A site made of an exposed strand edge beside greasy side chains poses a double problem: a binder must satisfy backbone hydrogen-bond groups while covering nonpolar surface, without stranding nearby charges away from water. Here the site belongs to triosephosphate isomerase from Enterocloster clostridioformis, and the binder is a 78-residue miniprotein. All structures and binding effects described here are computed, not measured.

Target sequence: MKKLNRLYLGTNTKMYKTIADTASFLTQLRQLTEDLADSPLTLFVIPSFTSLESANRITSRSHIRLGAQNMCWEEQGQFTGEISPVMLKEVGVSVVEIGHSERRHVFREDDFDQEKRRQRQPSPVSLPCCV

Starting binder: MLRFEIKVDNRLITIRLILDIAKENGFDAKKIEKAAKLFFSDESKDTSIFFYFYDDDDNLYISLEVKNGKIYLTAKAN

Co-folded model of the target and the binder:
């Protein structure tokens, strides 16, 4: 039987958690999953953008990777409302979810937009998103 | 793309299926179950859980989404 011997396991908290909620959740998760720190399992959490800086203080030097809910294809420029990959890296983000179904169906990101964002993702980790 | 609709009261069965896949691939299913249950701890809110199993050549992506009291399972393999 073929074995898939690496696993990314994580969650996107969408638009539900405040900064305090996110900190509480991450602190609990880190403590309760400490025994996963040296395994082929990678835990990640994708909180809201406004929680990223405080979340990084909890996840840095832990086994939990911090992710972002979206990312622009440009590092800077005339993209009001978008989030730069350089600025995400600055706050400790190493995983990005591109093309969540809500982006397609609520906010009307099309295939062209999402492919541009995927091509800019930090290598090697990009999460597949299915419509 | 495969999408399955599963009622909320069946989420333990859905988690069990994914844990069996994890065991077959050499993971400690008990630890995965504990982490996954933490992601489901607030039943009143929509939740997304992602399982991306992979090696160099192949992958299996599983997304569980709780939305309006229903569970949606999306699975894709290469």
């Amino acid at each position: 039987m073929k074995k898939l011997n690496r696993l990314y396991l994580g969650t996107n908290t969408k638009m539900y958690k405040t900064i305090a909620d996110t900190a509480s959740f991450l602190t609990q998760l880190r403590q309760l999953t400490e025994d996963l720190a040296d395994s082929p399992l990678t835990l990640f959490v994708i909180p809201s953008f406004t929680s990223l800086e405080s979340a990084n203080r909890i996840t840095s030097r832990s086994h939990i990777r911090l992710g972002a809910q979206n990312m622009c294809w440009e590092e800077q420029g005339q993209f009001t409302g978008e989030i730069s990959p350089v600025m995400l890296k600055e706050v400790g983000v190493s995983v990005v979810e591109i093309g969540h179904s809500e982006r397609r169906h609520v906010f009307r990101e099309d295939d062209f937009d999402q492919e541009k964002r995927r091509q800019r993702q930090p290598s090697p980790v990009s999460l597949p998103c299915c419509v | 793309m495969l999408r399955f609709e599963i009622k909320v009261d069946n989420r333990l069965i859905t988690i069990r299926l994914i844990l069996d896949i994890a065991k077959e691939n050499g993971f400690d299913a008990k630890k995965i179950e504990k982490a996954a249950k933490l992601f489901f701890s607030d039943e009143s809110k929509d939740t997304s859980i992602f399982f991306y199993f992979y090696d160099d050549d192949d992958n299996l992506y599983i997304s569980l989404e709780v939305k309006n009291g229903k569970i949606y399972l999306t699975a894709k393999a290469n």

The binder's second strand pairs with the target backbone from N5 to G10, while its second helix lies against target F25, L29, L32 and L36. Mutations always refer to the binder. Each design is compared with the template, the best design so far, which is initially the starting binder.

Problem 1. What does K31R/K45D/F50M do to predicted binding?

Solution. It is reduced. In the second helix, R31 keeps target L36 but leaves D35. The shorter loop residue D45 abandons target Y16, and strand residue M50 keeps its backbone bond to target G10 but misses E97. Lost packing may be responsible, though no mutation is isolated.

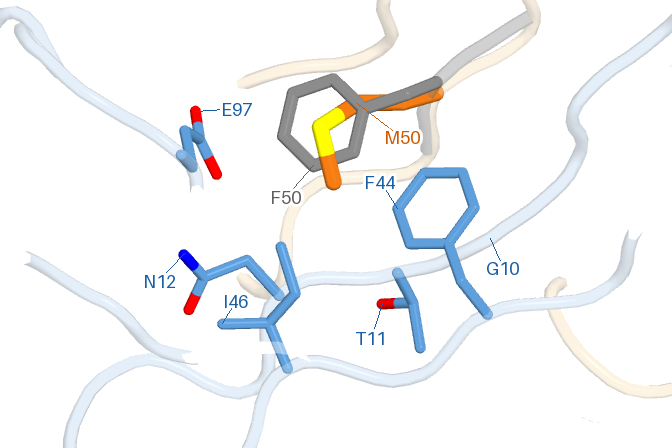
F50M near target G10, F44 and E97, with the old side chain gray, the new one orange and target residues blue. Here and below, any dashes link polar atoms that lie close in one sampled model; the text follows the consensus of the predictions, so the two can differ.

Problem 2. How does F39H/D56R/E65A compare with the template?

Solution. It is expected to reduce affinity sharply. Polar H39, in the second helix, no longer reaches target F25 and L29, and A65, in the third strand, cannot form the salt bridge to target K14. Loop residue R56 gains contact with target N5, apparently too little compensation.

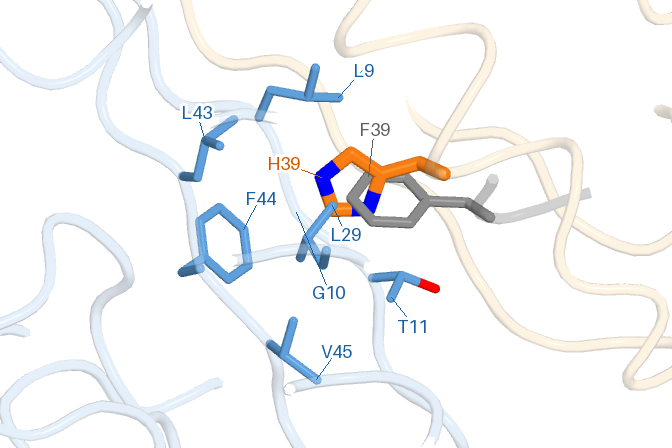
F39H near target L9, T11 and L29.

Problem 3. What follows from T47F/D58E?

Solution. Predicted binding is essentially unchanged, and the template stays. Despite its size, strand residue F47 only grazes target T11, N12 and K14. Loop residue E58 gives up the salt bridge to target K2, but binder D57 takes it over, which may explain the tie.

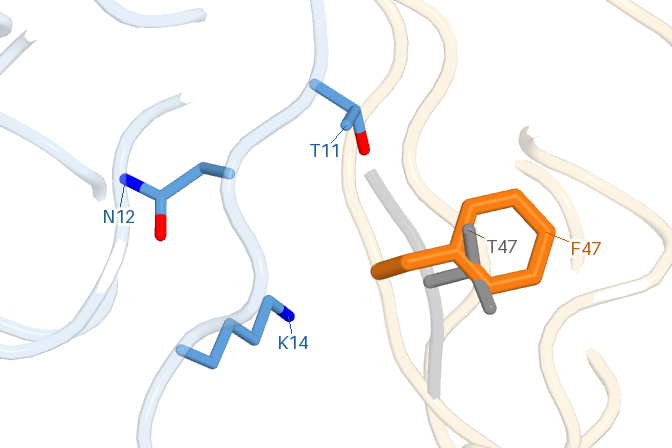
T47F near target T11, N12 and K14.

Problem 4. What is the effect of K45D/Y54F?

Solution. Predicted binding is reduced. Strand residue F54 preserves the tyrosine's backbone bonds and its packing on target R6 and Y8, whereas D45 again loses target Y16. K45D, shared with design 1, is the likelier cause, though it is never tested alone.

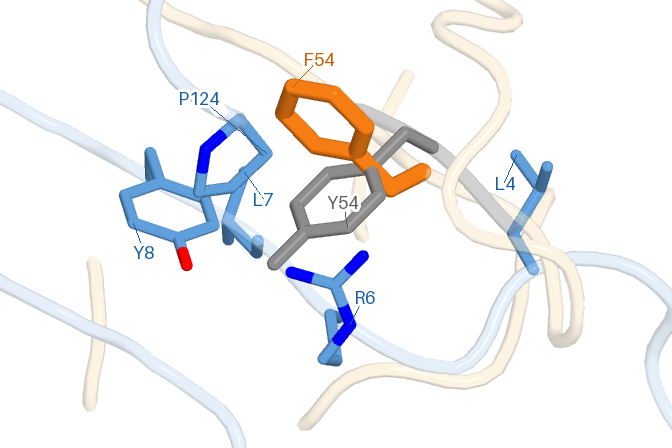
Y54F near target R6 and Y8.

Problem 5. How does E24L/F50P fare?

Solution. A large drop in affinity is expected. Proline has no backbone NH to donate, and P50 loses the bond to target G10 along with packing on N12, F44 and E97. That probably outweighs the first-helix change, since binder E24 only brushed target K3.

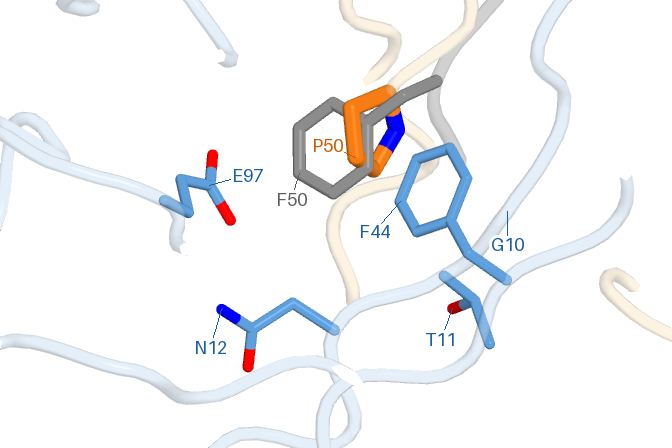
F50P near target G10, N12 and F44.

Problem 6. What happens with N25H/F50M/Y52F?

Solution. Predicted binding is improved, and this becomes the template. In the first helix, H25 keeps the hydrogen bond to the target L4 backbone and adds packing on K3. M50 retains the phenylalanine's contacts, this time including target E97. F52 stays strand-paired while its ring trades target Y8 for L127, a nonpolar partner suited to a ring without a hydroxyl. Credit belongs to the set, especially as F50M also appeared in design 1.

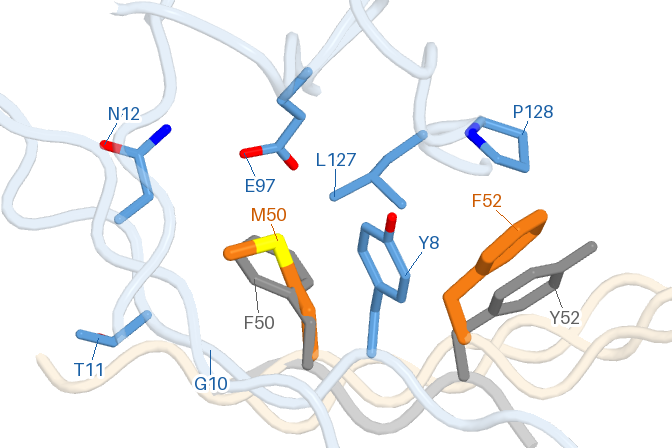
F50M and Y52F near target Y8, G10, E97, L127 and P128.

Problem 7. Where does F52M/Y61M leave predicted binding?

Solution. It is greatly reduced. M52 adds contacts with target Y8 and F44, while third-strand M61 moves from target P128 to L4, and binder H25 loses its hydrogen bond. Flexible chains may support this region less well than rings, but the contacts alone do not explain so large a fall.

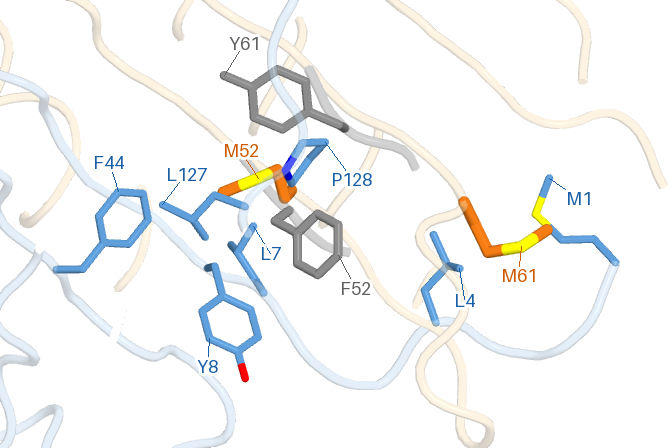
F52M and Y61M near target L4, Y8, F44 and P128.

Problem 8. What does S48H/Y54F do?

Solution. It is expected to enhance affinity, and both mutations join the template. H48 extends the strand pairing to target N12, hydrogen-bonds to E97 and rests on H100; an imidazole suits this polar patch because it can both bond and pack. F54 keeps its packing and pairs with target N5 as well as R6. Binder D46 also gains a salt bridge to target K14. The contacts point toward H48, without isolating it.

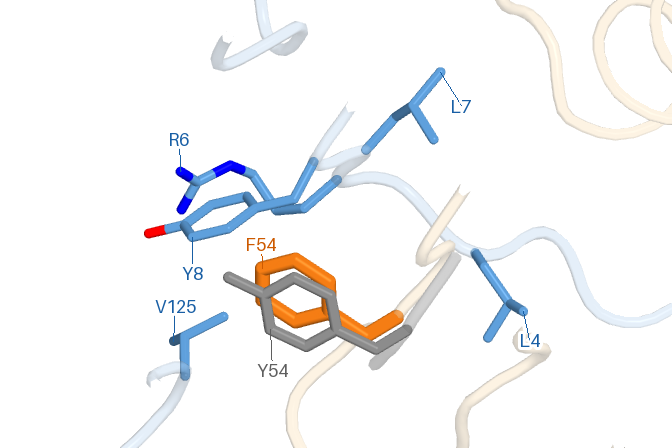
Y54F near target R6, Y8 and V125.

Problem 9. How does K31R/F39M compare?

Solution. Predicted binding is about the same, so neither mutation is kept. R31 adds a hydrogen bond to the target D35 backbone. M39 loses target F25 but, unlike the earlier histidine, holds L29, and binder L38 now covers F25. A nonpolar substitute thus seems tolerable here.

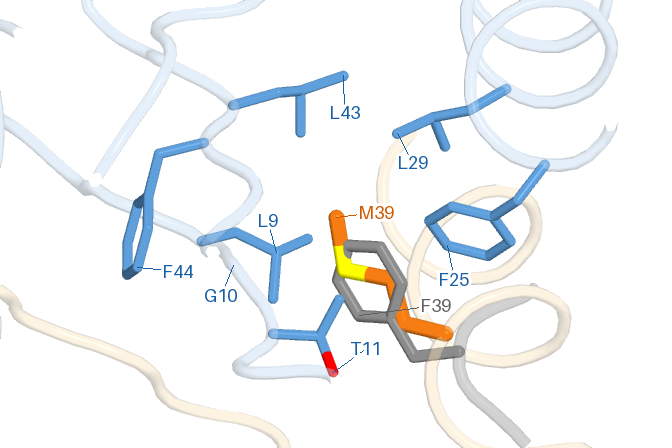
F39M near target L9, F25 and L29.

Problem 10. What is the outcome of K31R/L38F?

Solution. Affinity is expected to fall. The larger F38, in the second helix, adds target F25 and Q28, but R31 leaves target L36, and binder H25 and F27 lose contacts along target L4 to R6. The ring may shift the binder, trading one patch for another.

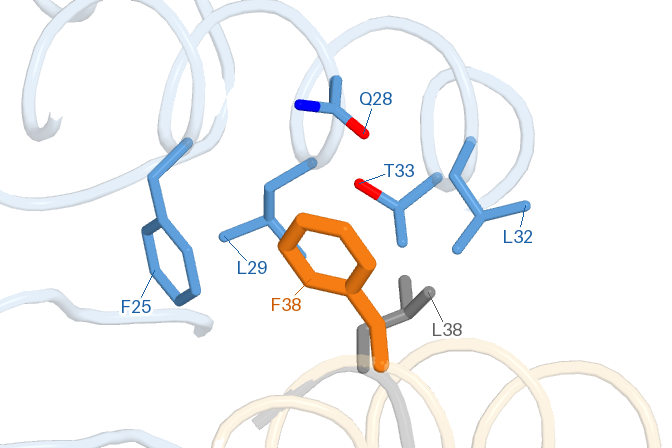
L38F near target F25, Q28, L29 and L32.

Problem 11. What does M1F/R3T/A35G bring?

Solution. Predicted binding is much reduced. At the binder's N-terminus, F1 and T3 both lose target V131, including the arginine's hydrogen bond to its backbone. G35 gives up slight contact with target L43, and glycine may also loosen the second helix.

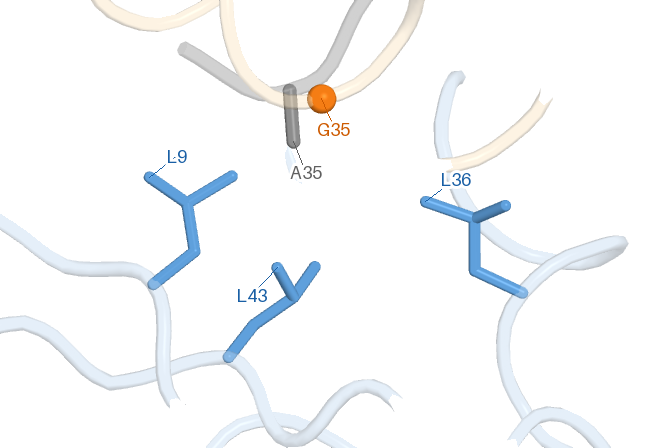
A35G near target L9, L36 and L43.

Problem 12. How does M1I/F27K/F54Q fare?

Solution. It is expected to reduce affinity severely, and the complex cannot be modelled reliably enough to read new contacts. In the template, loop residue F27 covers target N5, R6, L7 and P40, F54 covers target R6 and Y8, and M1 touches target V131. Replacing both rings with polar chains plausibly undoes that packing.

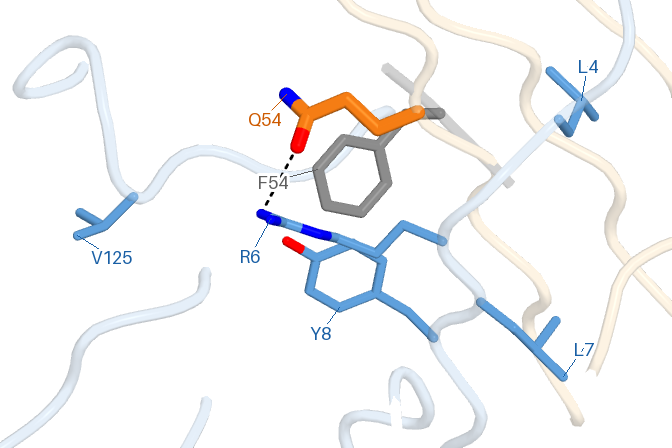
F54Q near target R6, L7 and Y8.

Problem 13. What results from I32Y/F52V/E65H?

Solution. Predicted binding drops steeply. Y32, in the second helix, adds target L36 and L41, but the short V52 keeps only its backbone pairing, losing target V125, which the ring touches in the current template. H65 forfeits the salt bridge to target K14 and the hydrogen bond to H100. Either loss could matter.

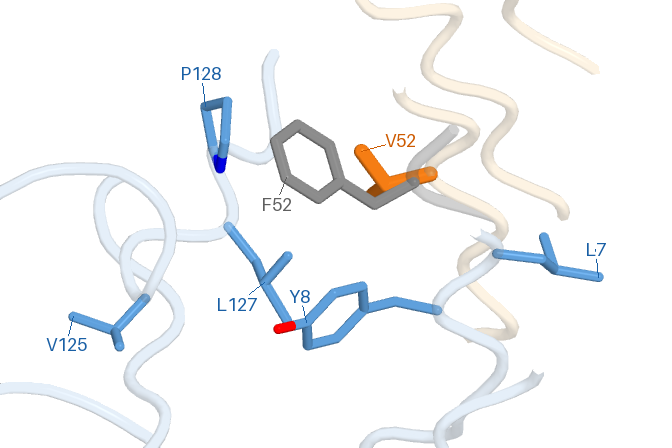
F52V near target Y8, V125 and L127.

Problem 14. What is expected of S44L/M50Q/D58A?

Solution. Predicted binding is strongly reduced. Loop residue L44 gains target F25. Q50 hydrogen-bonds to target E97 but sheds packing on T11, N12 and C130, and A58 loses the salt bridge to target K2. The new contacts apparently cannot repay these losses.

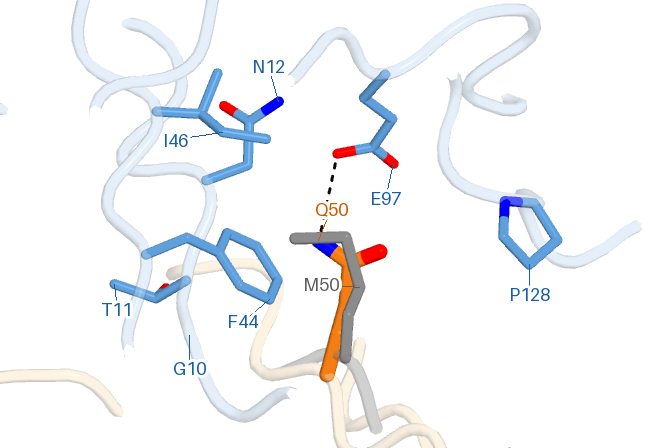
M50Q near target T11, N12, F44 and E97.

Problem 15. What does R3S/K34N/L60I change?

Solution. It is expected to reduce affinity greatly. S3 loses target V131, and the shorter, neutral N34 loses both the hydrogen bond to the target L32 backbone and the salt bridge to D35. I60 gives up only a glancing contact with target L4, so the long basic side chains probably matter more.

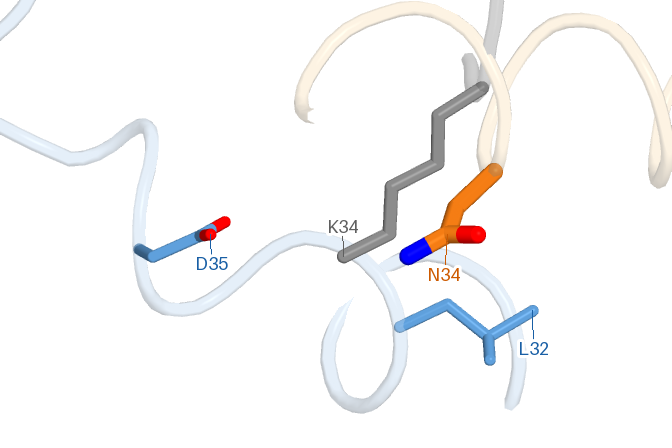
K34N near target L32 and D35.

Problem 16. How does K31R/L60E perform?

Solution. Predicted binding is far weaker, although R31 gains a salt bridge to target D38 and E60 touches target K2. Binder H25 and D55 lose their interactions with target L4. Since K31R was tolerated in design 9, suspicion falls on placing a charge at third-strand position 60, near that leucine.

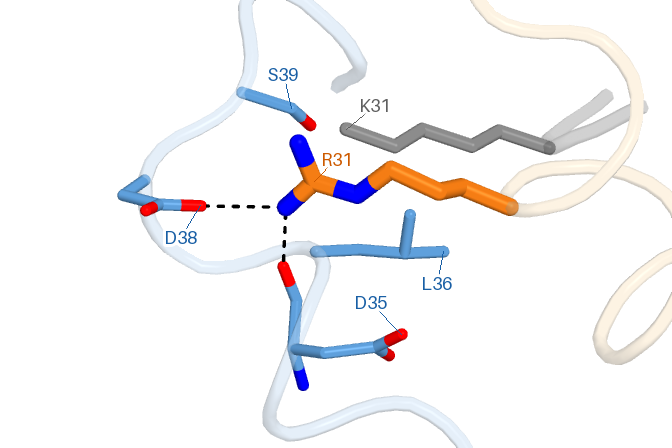
K31R near target D35, L36 and D38.

Problem 17. What follows from M50F/F53M?

Solution. A large reduction in affinity is predicted. F50 keeps most of the methionine's contacts but loses target C130, while strand residue M53 still touches target L4 and L7. Binder K34 and L38 disengage from target L32. These modest changes do not clearly account for the outcome.

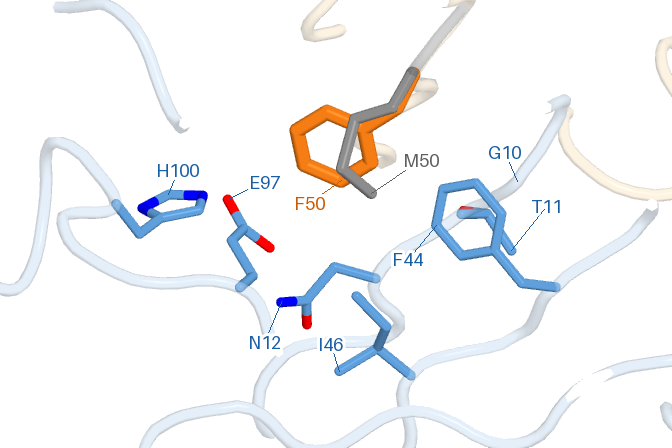
M50F near target G10, F44 and E97.

The best design overall is design 8, which carries N25H/S48H/F50M/Y52F/Y54F and is predicted, with a confidently modelled interface, to bind far better than the start.

Final binder: MLRFEIKVDNRLITIRLILDIAKEHGFDAKKIEKAAKLFFSDESKDTHIMFFFFDDDDNLYISLEVKNGKIYLTAKAN

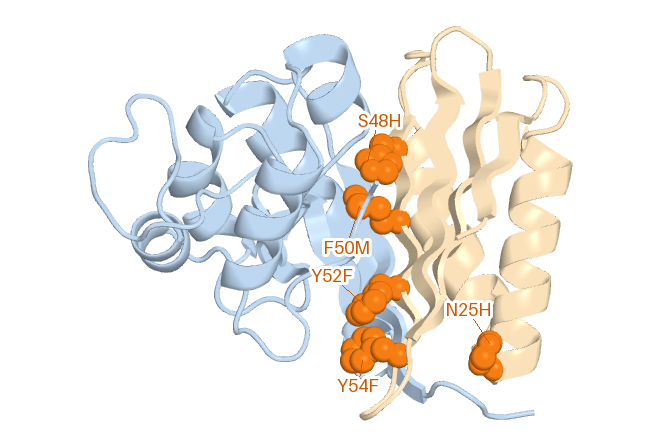
The final complex, with the target pale blue, the binder pale orange and side chains that differ from the start as orange spheres.

For this target, the predictions favor an unbroken binder strand from position 48 to 54, paired with the target backbone between N5 and N12. Along it, they favor histidine at 48 beside target E97 and H100, methionine at 50 against target F44, and phenylalanines at 52 to 54. Nonpolar binder residues F27, I32, L38 and F39 cover target L7, L9, F25, L29 and L32, with methionine apparently tolerated at 39.

Around this core, the favored design keeps binder H25 at target L4, R3 at target V131, K34 at target D35, Y61 at target P128, D58 at target K2, and D46 and E65 at target K14. Because mutations came in groups, these individual preferences remain inferences. The predictions argue against proline in the pairing strand, polar replacements at binder positions 27, 39, 50 and 54, acids at 45 or 60, shortening R3 or K34, and bulk that gains contacts locally while displacing those elsewhere.